# Substitutions in a minibinder against a DUF1254 domain-containing protein

The target is a DUF1254 domain-containing protein from a Flavobacteriaceae bacterium.

Target sequence: MKNDHNINDNELKFYNLPSDKSKVVVMPNPDFLYVVSFYDLRNGPLNLTGKMPDSTYWSISFYKSNTINWYVKNDKEFKDNHLNIVLSKSTVDLDLNSSTIIKSPDEKGVILIRILIEKKDEESIKFYKSIQKSISLKRIL

Starting minibinder: SPIAEALEKLRNEVKERMIAALPVVSGLKAALNDGQYTGYEGMTDDEIRAEIERLQKELRELAPLLEAVREAQQ

Predicted starting complex, target first:
Amino acid sequence: MKNDHNINDNELKFYNLPSDKSKVVVMPNPDFLYVVSFYDLRNGPLNLTGKMPDSTYWSISFYKSNTINWYVKNDKEFKDNHLNIVLSKSTVDLDLNSSTIIKSPDEKGVILIRILIEKKDEESIKFYKSIQKSISLKRIL
Amino acid sequence: SPIAEALEKLRNEVKERMIAALPVVSGLKAALNDGQYTGYEGMTDDEIRAEIERLQKELRELAPLLEAVREAQQ
């Protein structure tokens, strides 16, 4: 099924590089790949994982449902490129080795990941799209 | 039901408009905060701040609409 019109909570949506046929009044930056999710923590925490690039700018932002930005970090603010975030509304008492636990101010919000592609040759685009698609968001049982 | 389908379509449309704006706000903020001006080199910092505020006003209108639709679906 190729109908992606439904935007479901707790699912990642992967965006291609913007095209010149965008109908949005303000164009997204054409050199970035995006990953977006509307998250909902009412049924428990979510684990955001991925092997991020170590050779380009990338950033992670969390927004409240009212669109206030409450978390933003870029690639230089992480110790390594192994993303492993546990997003939770409540204090998590689980020993989740190698994870960073981040407490959301609300049960709902938005995750945005941005990955810069500096050279838009075919090999670079293919490489960064493979990184983009490796990013995962899963409920912790 | 036709009402349930209309609400789901509206919810998706509001989410799409928010997704159109949030990456631009994030990118403009990255220029100011991280020095990541790629794609925005022709804008002054004042122009960037003005555009962020404009987009944030739009987002402030969309967010309550999304919540109202969610409540109507429940």

All structures here were predicted, and each effect came from comparing modelled interfaces rather than from measurement.

## The middle of helix 1

The first candidate carried I19F. In the starting binder, I19 rested against target I7, Y15, V36 and F38, a largely hydrophobic patch. Predicted binding was weaker. The phenylalanine kept those neighbors and also reached target K13, so an added contact did not mean a better fit. Its rigid ring probably suited the space less well than the smaller isoleucine. The starting design remained the running best.

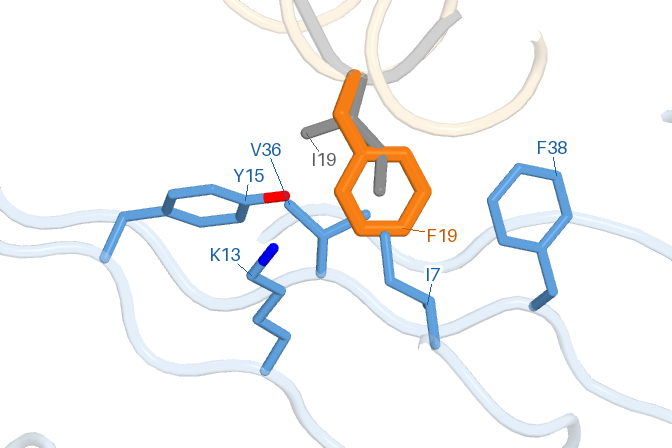
I19F beside target I7, K13, Y15, V36 and F38, with the old side chain gray, the new one orange and target residues blue. These views use one predicted model apiece and draw its polar contacts as dashes; some don't hold up in repeat predictions, and the text doesn't count them.

## Helix 2 and the region near target Y57

E51R reversed the charge of a helix 2 glutamate that only grazed target V26. The substitution was computed to be favorable. The arginine made no lasting contact with the target, although binder S26 gained a hydrogen bond to target S61. The benefit may have been indirect, through overall charge or the way the helices sat, but the contacts did not settle this. E51R entered the running best.

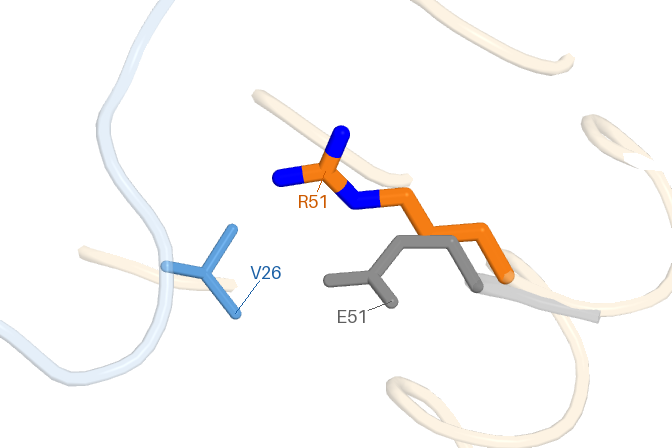
E51R shown with target V26.

In the binder's loop, Q36 lay against the ring of target Y57. With Q36R, predicted binding became much weaker. The arginine found no stable partner, binder D34 lost both its hydrogen bond and its packing with target Y57, and the bond from binder S26 to target S61 disappeared. The longer, charged side chain seems to have unsettled the whole arrangement around the tyrosine. Q36 was kept.

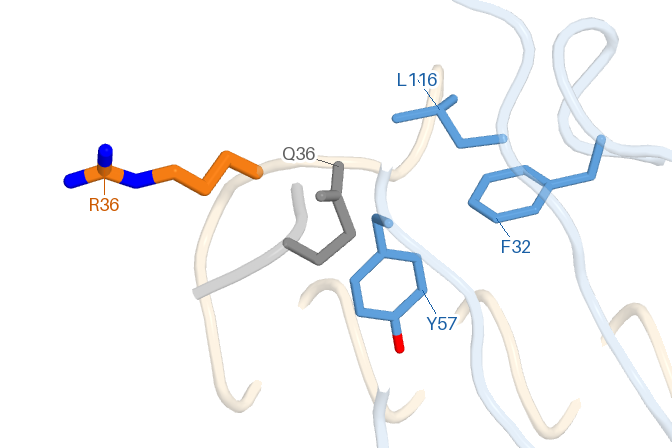
Q36R shown with target F32, Y57 and L116.

D34E lengthened a nearby helix 1 side chain by a methylene group. The aspartate had hydrogen-bonded to target Y57 and N74 and leaned on both, but it also sat near the like charge of target E77. This candidate had stronger predicted binding. The glutamate preserved the interactions with Y57 and N74 and was no longer close to E77. Its extra reach probably let the carboxylate keep its partners with less repulsion. The running best now held E51R and D34E.

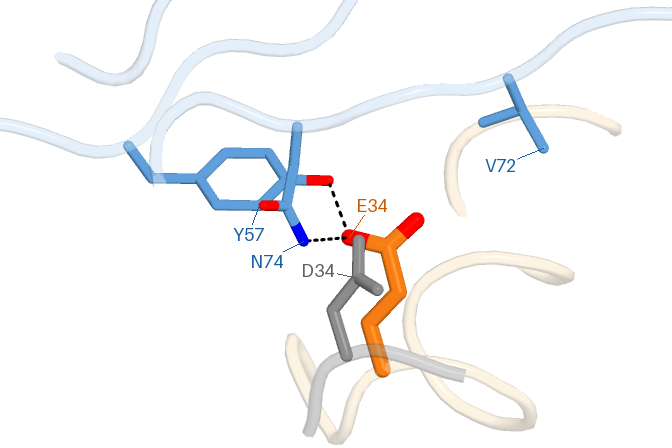
D34E shown with target Y57, V72 and N74.

## The central hydrophobic surface

P23M replaced a helix 1 proline that touched target Y34 and L112. It was computed to be favorable. The methionine lay against target Y15, P28 and Y34, and its backbone formed a hydrogen bond to Y34. Binder V24 gained contact with target V26 and binder S26 with target L112, while binder T38 lost target L116. A flexible hydrophobic side chain likely filled this surface better, and removing proline, which lacks an amide hydrogen and strains helices, may also have helped. P23M joined the running best.

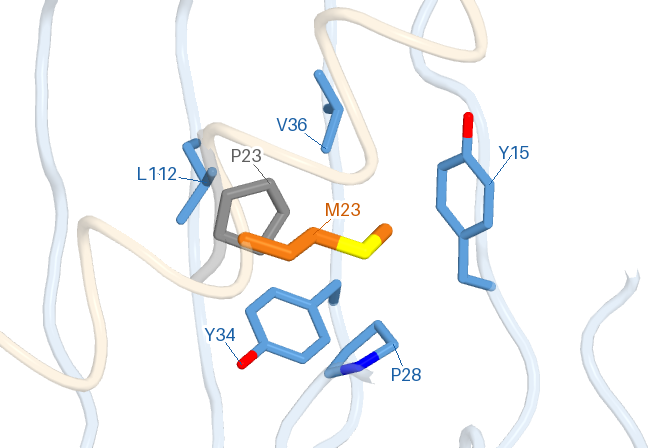
P23M shown with target Y15, P28, Y34, V36 and L112.

A turn earlier in the helix, binder A20 had no regular partner on the target. A20K left predicted binding essentially unchanged. The lysine just brushed target P28, and binder E16 gained a hydrogen bond and packing with target Y15. The position apparently had room for a long side chain but offered it little. The alanine stayed.

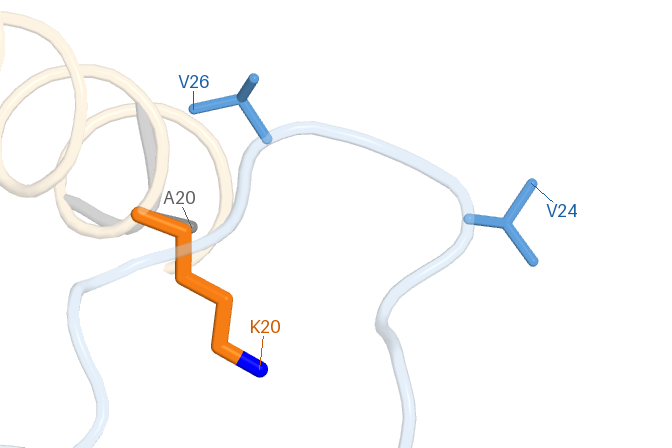
A20K shown with target V24 and V26.

L66H put a polar ring in place of a helix 2 leucine that contacted target F38. The computed effect was neutral. Histidine maintained that contact, while the salt bridge to target D9 passed from binder R70 to binder R11, R70 settled against target K108, and binder E16 bonded to target Y15. Either side chain could evidently cover this part of F38, and the rearrangements seemed to balance out. L66H was not carried forward.

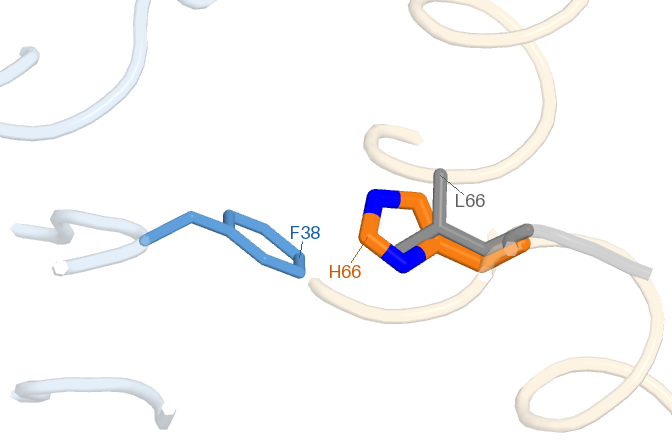
L66H shown with target F38.

## Between target Y57 and R114

Binder A30, in helix 1, made only glancing contact with target Y57 and R114. Enlarging it with A30L was computed to be unfavorable. The leucine reached target F32 and Y57, binder S26 shifted from target L112 to R114, and binder T38 gained target N29 and P30. However, the hydrogen bonds from binder E34 to target Y57 and from the binder M23 backbone to target Y34 were lost. The added bulk probably pushed the helix out of position, and the running best kept A30.

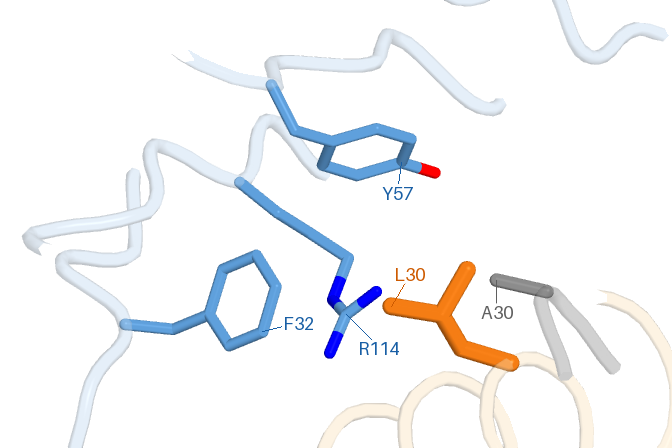
A30L shown with target F32, Y57 and R114.

## The target's N-terminal segment and the edges of the interface

Early in helix 1, binder E8 lightly touched target N6 and N8. E8Y made no appreciable difference to predicted binding. The tyrosine hydrogen-bonded to both asparagines and rested on N6, and further bonds linked binder R11 to target N8 and binder E16 to target Y15. Hydrogen bonds on an exposed loop often gain little because they replace bonds to water, which may explain the result. The substitution was set aside.

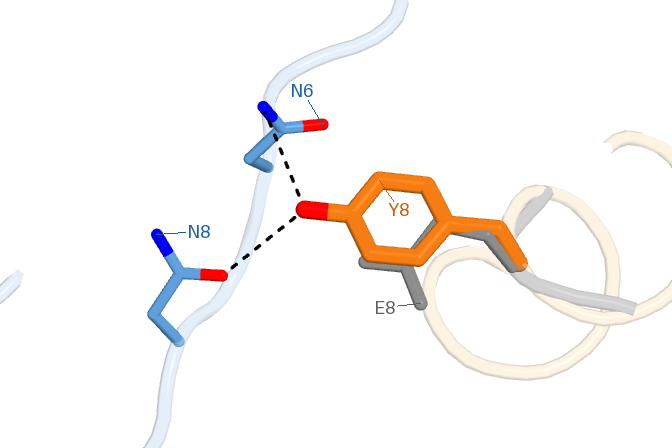
E8Y shown with target N6 and N8.

E16D shortened a binder side chain that lay against target I7 and formed a salt bridge with target K13. Predicted binding held steady. The aspartate gave up both partners and instead touched and hydrogen-bonded to target H5, whose backbone also bonded to binder N12. The new interactions plausibly compensated for the old ones. E16 was retained.

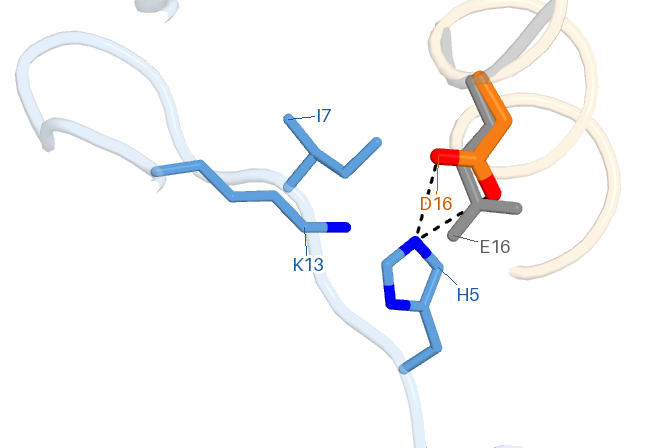
E16D shown with target H5, I7 and K13.

E67Q removed the charge from a helix 2 residue at the fringe of target S65 and K108. It was computed to be neither favorable nor unfavorable. The glutamine had no persistent target contact, suggesting that the glutamate's proximity to the lysine had been worth little. The running best was unchanged.

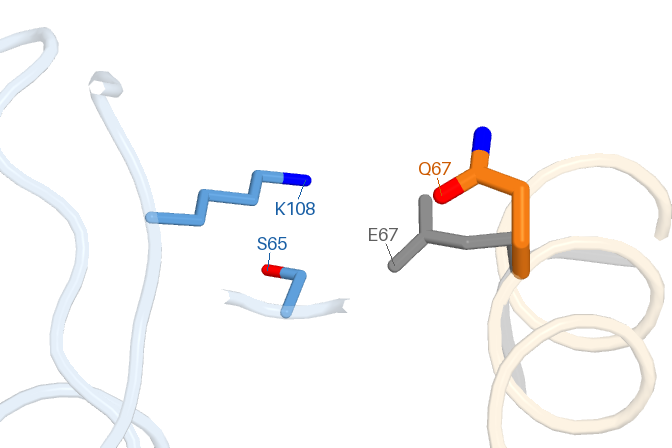
E67Q shown with target S65 and K108.

Binder R11 donated a hydrogen bond to the backbone of target I7. After R11K, predicted binding was about the same. The lysine kept the charge but did not engage the target. That bond was probably dispensable because binder N12 and K15 also held the I7 backbone. The design kept its arginine.

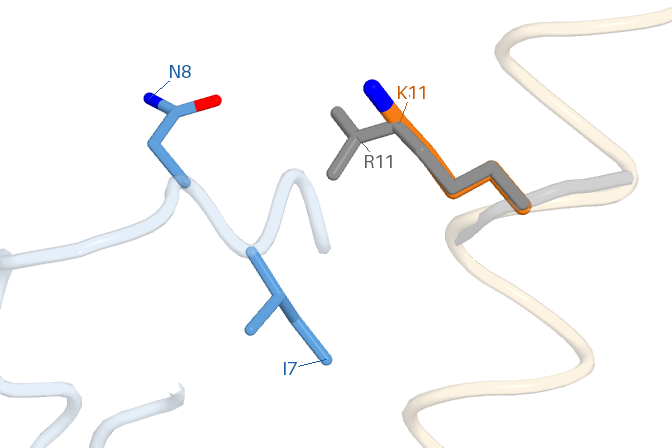
R11K shown with target I7 and N8.

E58Q neutralized a helix 2 glutamate with no consistent target contact. This had no clear effect on predicted binding. The glutamine likewise stayed off the target, though binder E16 again bonded to target Y15. That bond had by now recurred in several neutral candidates, so it probably reflected small variations in the modelled pose. E58Q was not adopted.

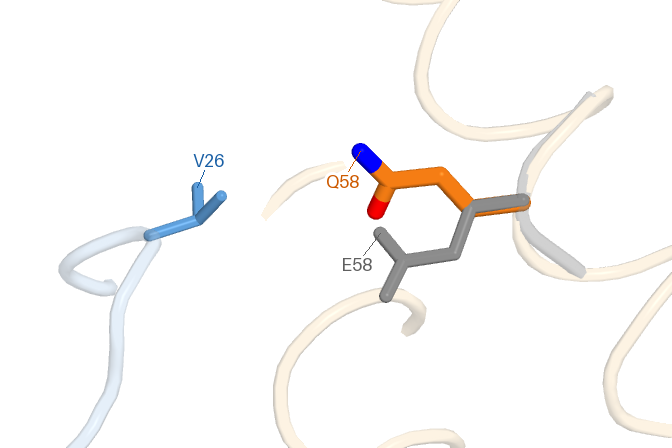
E58Q shown with target V26.

## The surface around target R114

A30I returned to the binder alanine that skimmed target Y57 and R114. Predicted binding was far weaker. The isoleucine pressed against R114, while binder S26 lost target L112 and binder Q36 lost target Y57. Together with A30L, this suggested a space too tight for a large side chain. Isoleucine branches right next to the backbone, which may have made it even harder to accommodate than leucine. A30 stayed.

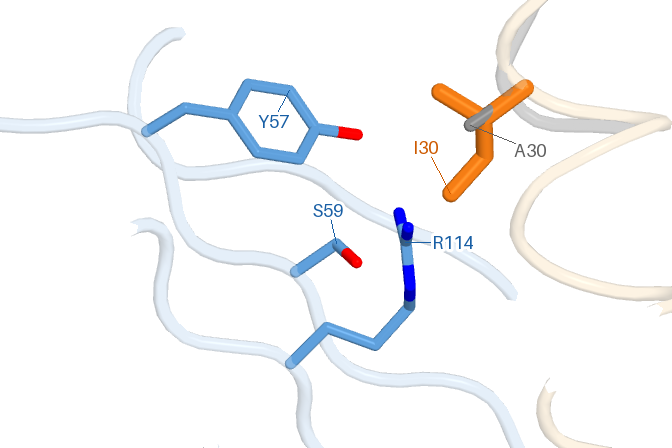
A30I shown with target Y57, S59 and R114.

## Along the flanks of the helices

E13I made a helix 1 position hydrophobic, where the glutamate had no fixed target partner. The substitution was computed to be neutral. Isoleucine found no partner either, presumably because it faced solvent. Binder A63, on the other helix, lost contact with target N66 at no evident cost. E13 was kept.

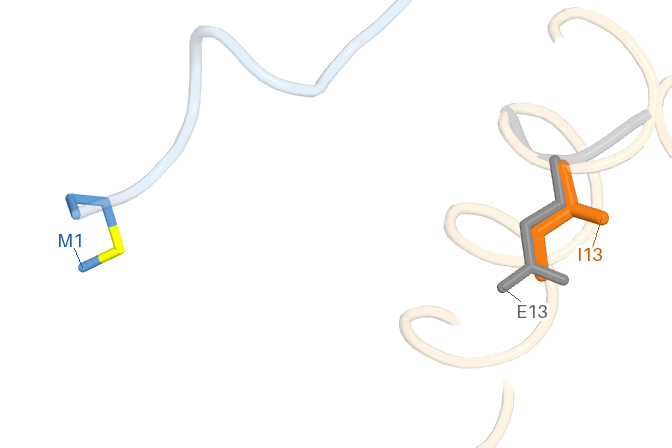
E13I shown with target M1.

Binder N12 touched and hydrogen-bonded to target N6, and also bonded to the backbone of target I7. With N12Q, predicted binding stayed level. The glutamine kept the backbone bond and lay against both residues, but the bond to N6 was lost, as was the contact between binder S26 and target L112. Either amide seemed adequate here, and N12 remained.

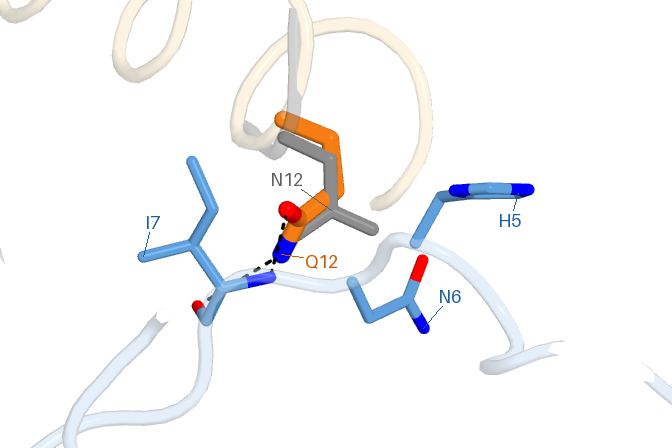
N12Q shown with target H5, N6 and I7.

L55E introduced a charge into helix 2 where leucine had rested on target V26. Predicted binding showed no real shift. The glutamate only grazed the valine, while binder T38 regained target L116, binder Y40 met target N29, and binder E16 bonded to target Y15. The leucine's contact was perhaps minor, or its loss was offset by these gains. The running best kept L55.

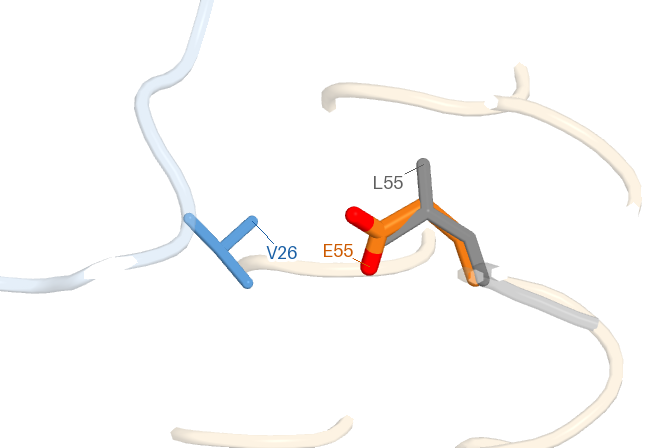
L55E shown with target V26.

Binder K9, in helix 1, had no sustained contact with the target. K9R, which preserved its charge, was computed to make no difference. The arginine also stayed clear of the target, as expected of an exposed position, and was not kept.

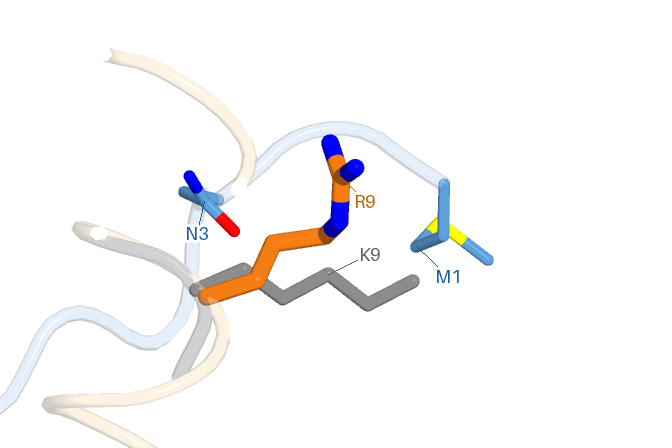
K9R shown with target M1 and N3.

K9E reversed the charge of that same unengaged lysine. Predicted binding was again about equal to that of the running best. The glutamate made no stable contact, and binder A63 lost its contact with target N66. Since lysine, arginine and glutamate fared alike, charge at this position seemed unimportant. K9 stayed.

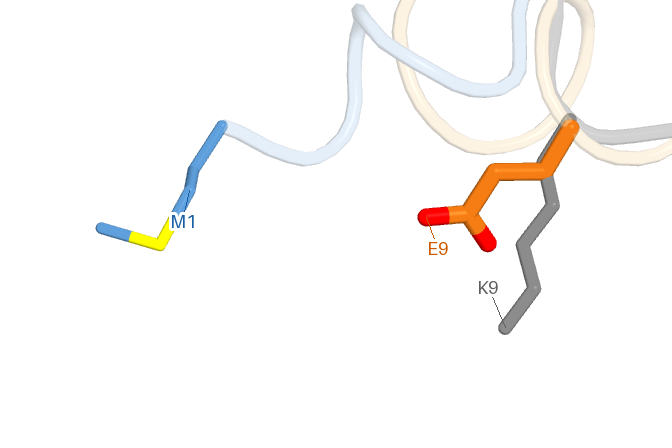
K9E shown with target M1.

## The resulting interface

The best design overall combined P23M, D34E and E51R. Its predicted binding was much stronger than that of the starting design, and its interface was modelled with confidence.

Final sequence: SPIAEALEKLRNEVKERMIAALMVVSGLKAALNEGQYTGYEGMTDDEIRARIERLQKELRELAPLLEAVREAQQ

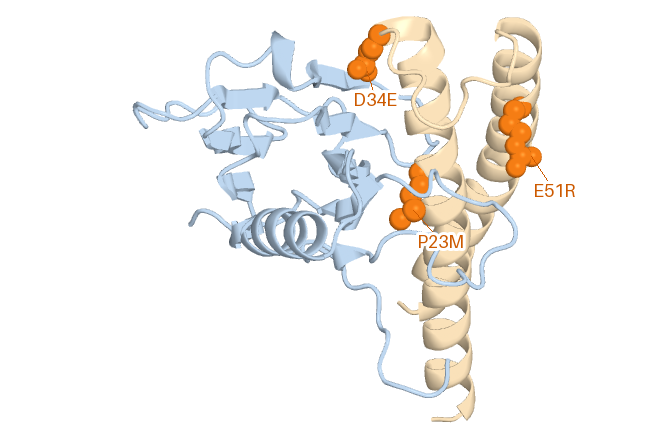
The final complex, with the target pale blue, the binder pale orange and the side chains that differ from the start as orange spheres.

The predictions favored a hydrophobic face on binder helix 1, with isoleucine rather than phenylalanine at 19 against target I7, Y15, V36 and F38, and methionine rather than proline at 23 against target Y15, P28 and Y34. Binder M18 and L22 extended this face, and K15 paired with target D9, though none of these was varied.

Around target Y57, the predictions favored a small residue at binder position 30, glutamine over arginine at 36, and a glutamate at 34 that could bond to target Y57 and N74 while avoiding E77. Arginine was preferred at binder position 51 for reasons that remained unclear. Changes along the target's N-terminal segment and the exposed flanks were tolerated without computed benefit. The things to avoid were extra bulk at binder positions 19 and 30, even when it added contacts, and substitutions that loosened the binder's hold on target Y57.